# Substitutions in a minibinder against a phage-related protein

The target is a phage-related protein from Enterobacterales.

Target sequence, possibly a single domain: MRMSGGYSFTIAPQGFIKKASPIININSDGSFITNDESEGATVTRVAQGEYFIEGVLGFNSDAGWGGVDGGIEIPLDVNKQPLIWVDSEVMEDGSILVRTYHRTHPNAPKFARNDIDGYKDGDPIDIPDGRFISVRVQMPEQSIYNVRMREMEEAQKAEEECRQKEEENQDINSAPEIDN

Starting minibinder sequence: QPPYFSAGPSRLSPEQKYRMHKTRFKYLIKRFGVEPDSEMGRLLQQFMQYIKQGDDVNAERAMNRFLRIAEAQ

The predicted pose of the binder on its target:
């Protein structure tokens, strides 16, 4: 329930606002979708199968038990077989280069091998059409979202301190009204 | 309607854009083997010259052409 009279944030009954991980979804052509937490990040397709992510500080590898996927979720076929290989490089400034490669499954039945004319397993290829990769990133302290959240937290703190001072003054200066 | 806020977002200069994206430019130069006498190399040199002259219009044109050529590779 909202308790504020002018702020754009909400205080839940438990007093906490939950924060989602910063994620970037990258499409075949290099177009991308950020969530609120990753606002400010950008992606550029710089070559076939090469996607350059800026405005980030590497992967969010602090996902506890999730370090196995390296911060990238890749698309699967209907049989849950991966459609691509991925490789990545984190640059000195935290930018991420993601490379994508064709992936075949030669031991699968013929209809499920993901064979594409003109491509061998491991050849550079774009993210499959109509699919995306999902990348979990670390955002800089000065990101749009982090600045917004810091401002909201400071406003909450200031409101709480004001409320506490009003309660202290009420306790000190309060006396029952005797005359009516 | 307040036109003051509608006109207000700062636009980054071509020099500021280059500094913001310097890591991507470094990668593109390495990735495509950009030589000084190549079209991309000449565009980068022209960009630097236009920045030195304060000619942001032509600096931006040179930068955008460099990026379009890289994208078309």
């Amino acid at each position: 329930m909202r308790m504020s009279g002018g702020y754009s944030f909400t205080i839940a009954p438990q007093g906490f606002i939950k924060k989602a991980s910063p994620i970037i979804n990258i499409n075949s052509d290099g177009s991308f979708i950020t969530n609120d937490e990753s606002e400010g990040a950008t992606v550029t397709r710089v070559a076939q199968g090469e996607y350059f992510i800026e405005g980030v500080l590497g992967f969010n590898s602090d996902a506890g038990w999730g370090g196995v996927d390296g911060g990238i979720e890749i698309p699967l076929d209907v049989n849950k077989q991966p459609l691509i290989w991925v490789d990545s490089e984190v640059m000195e400034d935290g930018s991420i280069l993601v490379r994508t490669y064709h992936r075949t499954h030669p031991n699968a039945p013929k209809f499920a091998r993901n064979d594409i004319d003109g491509y061998k397993d491991g050849d550079p290829i774009d993210i499959p059409d109509g699919r995306f990769i999902s990348v979990r990133v670390q955002m800089p302290e000065q990101s749009i979202y982090n600045v917004r959240m810091r401002e909201m937290e400071e406003a909450q703190k200031a409101e709480e301190e004001c409320r506490q001072k009003e309660e202290e003054n009420q306790d000190i200066n309060s006396a029952p009204e005797i005359d009516n | 309607q307040p036109p003051y806020f509608s006109a207000g977002p700062s636009r980054l200069s071509p020099e500021q854009k280059y500094r913001m994206h310097k890591t991507r430019f470094k990668y593109l130069i390495k990735r495509f083997g950009v030589e000084p006498d190549s079209e991309m190399g000449r565009l980068l040199q022209q960009f630097m010259q236009y920045i030195k002259q304060g000619d942001d219009v032509n600096a931006e044109r040179a930068m955008n052409r460099f990026l379009r050529i890289a994208e078309a590779q």

Nothing here rests on measurement; all structures and outcomes are predicted.

## R24L

The predicted verdict on R24L, in the binder's first helix, is a large loss of binding. R24 lies against target T44, F52 and E54 and forms a salt bridge with E54. Leucine offers a nonpolar surface but no charge, and the variant cannot be placed reliably on the target. The starting design therefore seems to depend on this polar anchor, and it remains the parent sequence.

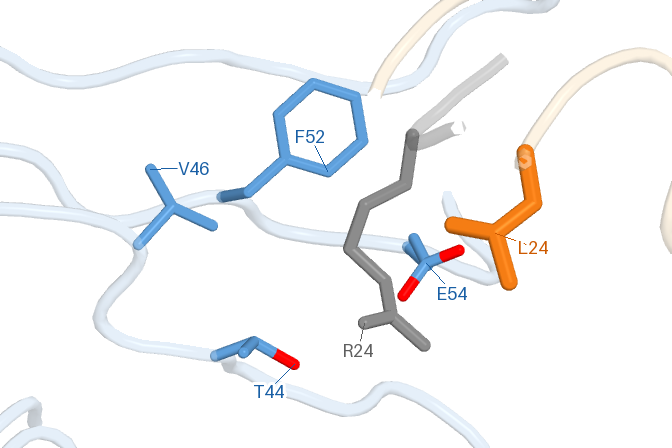
R24L is laid onto the earlier pose near target T44, V46, F52 and E54, with the old side chain gray, the new one orange and target residues blue. In every panel, a dashed line is a polar contact in that particular model; a bond that most other predictions lack is treated as absent in the text.

## M20R

Consider M20R, one helical turn earlier, which greatly improves predicted binding. Methionine only grazes target E54, whereas arginine rests against it and donates a hydrogen bond to the backbone of target G40. The binder's N-terminal loop also engages, with F5, P9 and R11 meeting target T44, G40 and I144 respectively, although binder H21 loses its packing against E54. A long side chain with a polar tip plausibly secures this edge of the interface. M20R is carried forward.

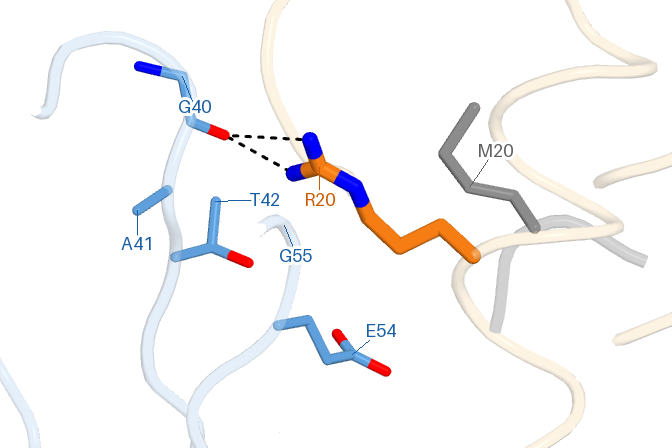
M20R is shown with target G40, A41, T42, E54 and G55.

## R20I

The computed change in binding for R20I is a large decrease. Isoleucine's side chain cannot hydrogen-bond to target G40 and only brushes E54. The binder shifts, and its F5, P9 and R11 give up their recent contacts. New packing of binder H21 and R24 against target E54 and V46 apparently fails to compensate, and R20 stays.

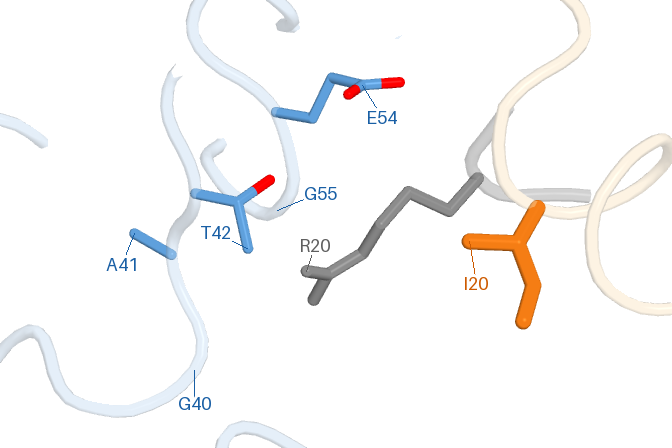
R20I is shown with target G40, A41, T42, E54 and G55.

## Y27R

Here Y27R, in the first helix, sharply lowers predicted binding. The tyrosine sits against target F52 and L97 while hydrogen-bonding to E50. Arginine could in principle pair with that glutamate, but the variant has no dependable binding geometry. A likely reason is that a flexible, charged side chain replaces an aromatic ring poorly on this hydrophobic patch. The parent sequence keeps Y27.

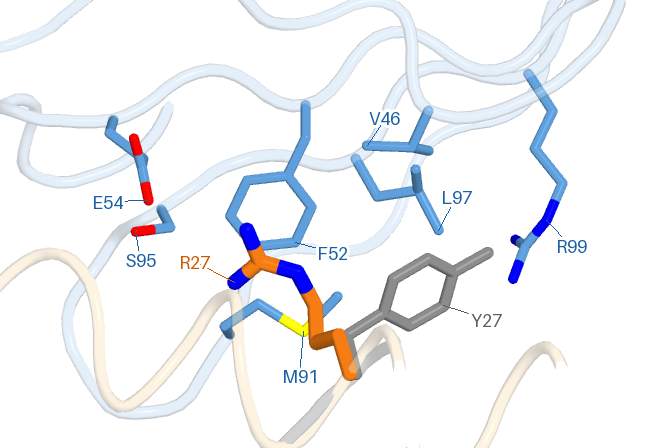
Y27R is overlaid on the parent's pose near target V46, F52, M91 and L97.

## R31N

The modelled result for R31N is a large loss of binding. R31, a turn further along the helix, leans on target E50 and forms a salt bridge with it. Asparagine is neutral and much shorter, so it probably lacks both the charge and the reach for this role. The variant's position on the target is uncertain, and R31 is retained.

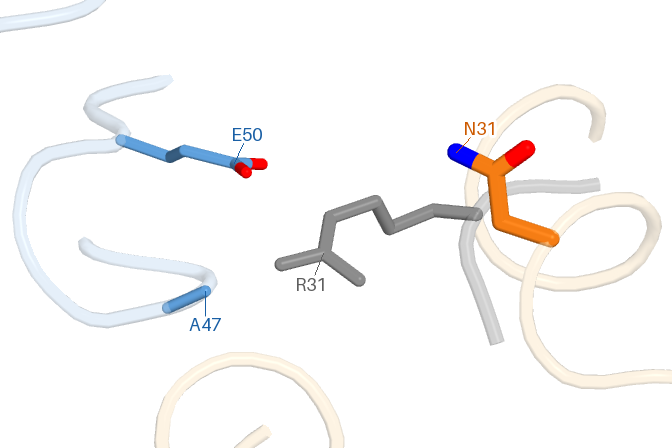
R31N is overlaid on the parent's pose beside target A47 and E50.

## Y27V

Consider Y27V, which is expected to weaken binding severely. Again no trustworthy arrangement emerges. Valine is nonpolar, but it has no hydroxyl for target E50 and is probably too small to cover F52 and L97. Together with Y27R, this suggests that neither polarity nor hydrophobicity alone replaces tyrosine, which stays.

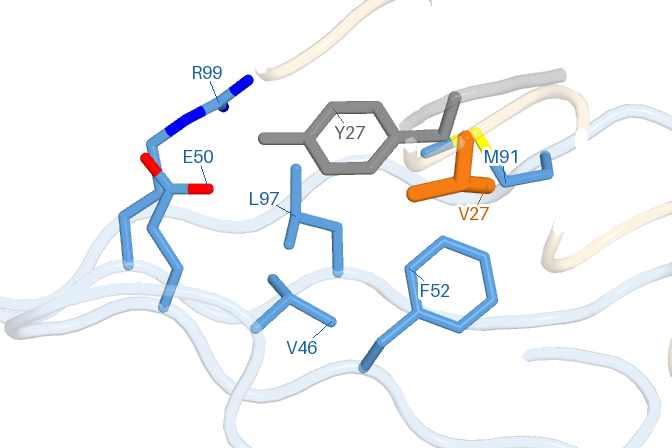
Y27V is overlaid on the parent's pose among target V46, E50, F52 and L97.

## Y4I

For Y4I, the predicted change in binding is negligible. In the binder's N-terminal loop, tyrosine only skims target T44 and R45, and isoleucine makes similarly faint contact with V43, T44 and R45. A salt bridge appears between binder E71 and target R45 without evident benefit. Position 4 seems peripheral, and the substitution is not kept.

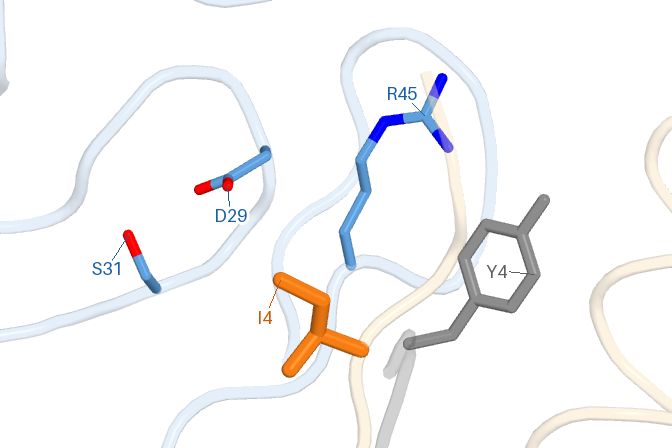
Y4I is shown with target D29, S31 and R45.

## R24L with R20 present

Here R24L raises predicted binding. Leucine keeps the packing against target F52 and E54 but gives up the T44 contact and the salt bridge. Meanwhile, binder R20 gains a hydrogen bond to target T42.

The same substitution was strongly unfavorable in the starting design, and the backgrounds differ only at position 20. One reading is that R20 now supplies the polar anchoring, leaving position 24 free for a compact hydrophobic side chain beside the target's phenylalanine. The value of a substitution can thus reverse with its neighbors. R24L joins M20R in the parent sequence.

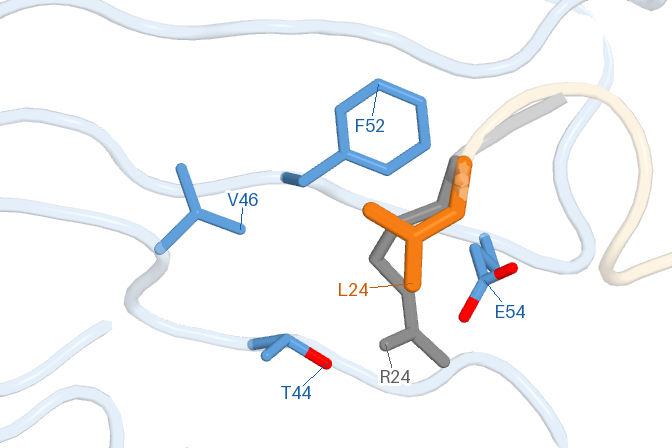
R24L is shown with target T44, V46, F52 and E54.

## R20I with L24 present

The prediction for R20I in this background is a large loss of binding. Isoleucine does fit against target E54 and G55, but the hydrogen bonds to G40 and T42 disappear. The binder moves, and its R31 no longer packs against target E50. Nonpolar contact at position 20 appears insufficient, so arginine remains.

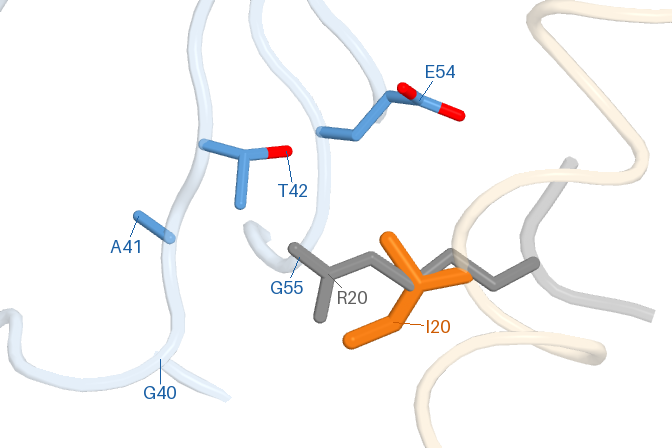
R20I appears beside target G40, A41, T42, E54 and G55.

## K26Y

Consider K26Y, which leaves modelled binding about where it was. Although position 26 adjoins Y27 in the binder's first helix, neither lysine nor tyrosine makes lasting contact with the target. Successive helical residues point roughly 100 degrees apart, which may explain how a tolerant position can border a sensitive one. The parent sequence is unchanged.

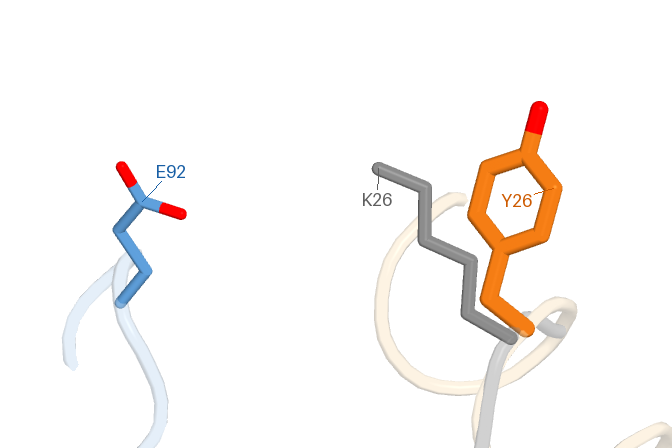
K26Y is shown with target E92.

## F32L

The expected effect of F32L on binding is a large decrease. Binder F32, in the first helix, has only glancing contact with target V46 and A47, and leucine has no persistent contact at all. The binder repositions: its P9 leaves target G40, and its R20 loses the hydrogen bond to target T42 and the packing against E54, which binder H21 now rests on.

The direct contacts of F32 do not explain so large an effect. Its ring may instead support the binder's own fold or orientation. F32 is retained.

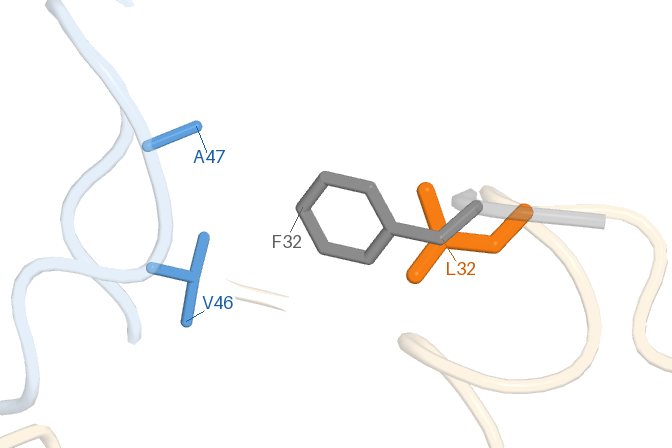
F32L is shown with target V46 and A47.

## R11K

Here R11K, in the N-terminal loop, holds predicted binding roughly steady. Lysine preserves the packing against target I144 but drops the hydrogen bond to the backbone of Q142, and its charge lies near the similarly positive target R148. Binder R20 also loses its bond to target T42. These changes cost little, perhaps because the packing matters more here. The parent sequence keeps R11.

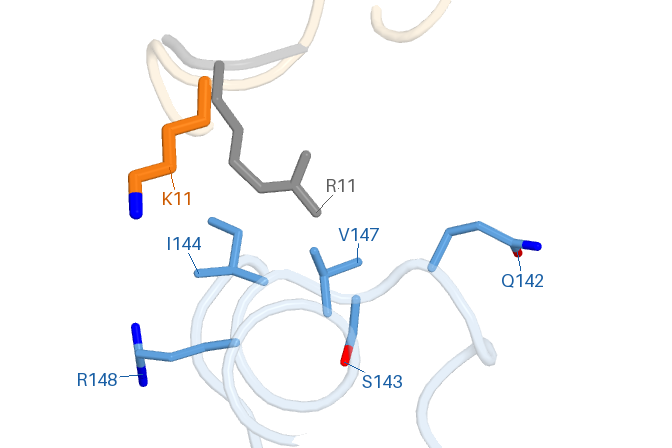
R11K is shown with target Q142, S143, I144, V147 and R148.

## R20Q

The computed verdict on R20Q is essentially no change in binding. Glutamine reproduces arginine's hydrogen bonds to the target's G40 backbone and T42, and it lies against E54 and G55. Elsewhere, binder S6 meets the target's F32, while binder R11 forms a salt bridge with target E39 and approaches the like charge of target R148.

Because neutral glutamine serves where methionine and isoleucine fall short, position 20 seems to need hydrogen bonding at sufficient reach more than positive charge. With no clear gain, R20 stays.

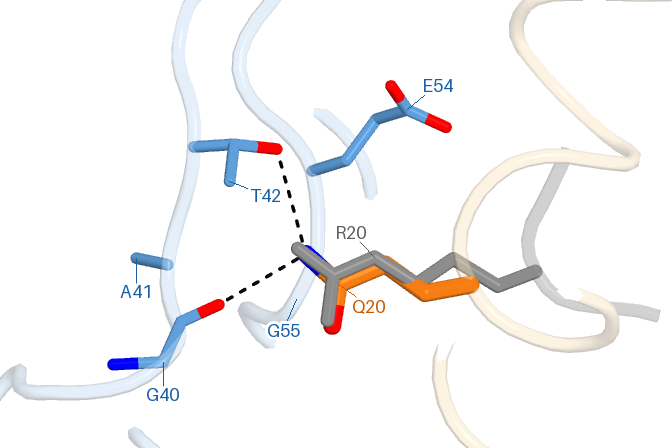
R20Q is shown with target G40, A41, T42, E54 and G55.

## T23S

Consider T23S, which has little effect on predicted binding. In the first helix, threonine nestles against target M91 and D93 and hydrogen-bonds to D93. Serine loses the packing against D93 but preserves the hydrogen bond and the M91 contact, suggesting that threonine's methyl group is dispensable. The substitution is not adopted.

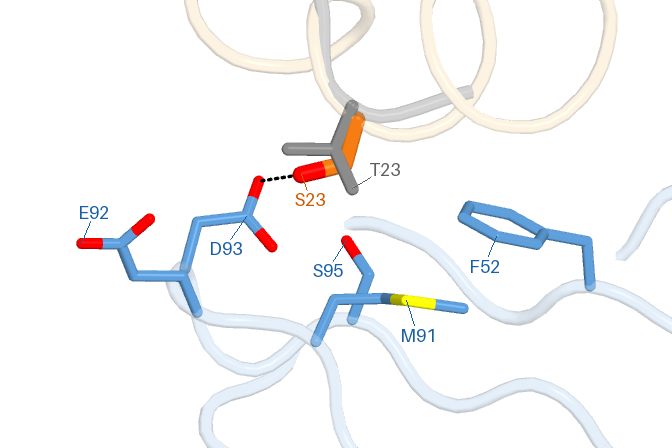
T23S is shown with target F52, M91, E92, D93 and S95.

## E15K

For E15K, the modelled change in binding is close to none. Neither side chain, near the start of the binder's first helix, holds a stable contact with the target, which probably explains why even a charge reversal is tolerated. E15 remains.

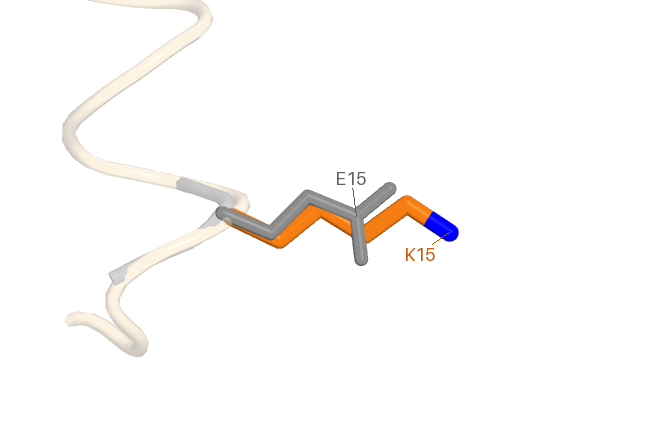
E15K is shown with no target residue near enough to draw.

## The resulting design

The best design carries M20R and R24L. It is predicted to bind far better than the starting design, and its interface is modelled with confidence.

Final sequence: QPPYFSAGPSRLSPEQKYRRHKTLFKYLIKRFGVEPDSEMGRLLQQFMQYIKQGDDVNAERAMNRFLRIAEAQ

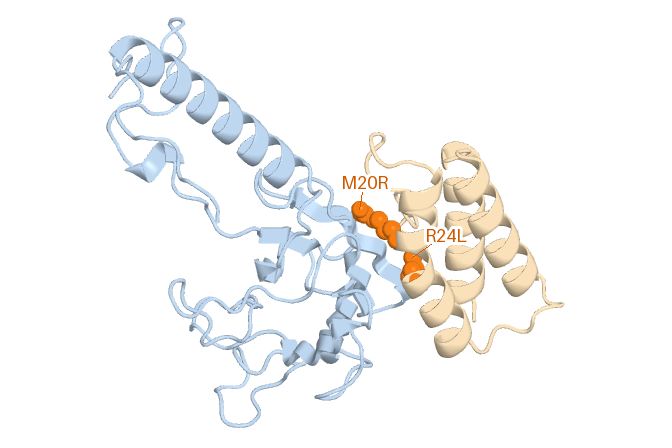
The final complex has the target in pale blue, the binder in pale orange and the side chains that differ from the start as orange spheres.

## What this target wants from a binder

The predictions favor a helix that lays hydrophobic side chains on the target's strands and flanks them with polar contacts. Binder position 27 prefers tyrosine, which covers target F52 and L97 and bonds to E50. Position 31 prefers a long, positive side chain for that same glutamate. Position 20 calls for a long hydrogen-bond donor, arginine or glutamine, that reaches target G40 and T42. With R20 in place, leucine is favored over arginine at position 24, beside target F52.

Around this core, either threonine or serine at binder position 23 satisfies target D93, and either arginine or lysine at position 11 meets target I144. Binder F5, S6, P9, H21, L28 and L67 also make contacts, though no variant tests them. Positions 4, 15 and 26 tolerate the substitutions tried.

The predictions argue against nonpolar residues at binder position 20, arginine or valine at 27, asparagine at 31, and leucine at 24 while methionine occupies 20. They also favor keeping binder F32, whose light contact with the target understates its predicted importance.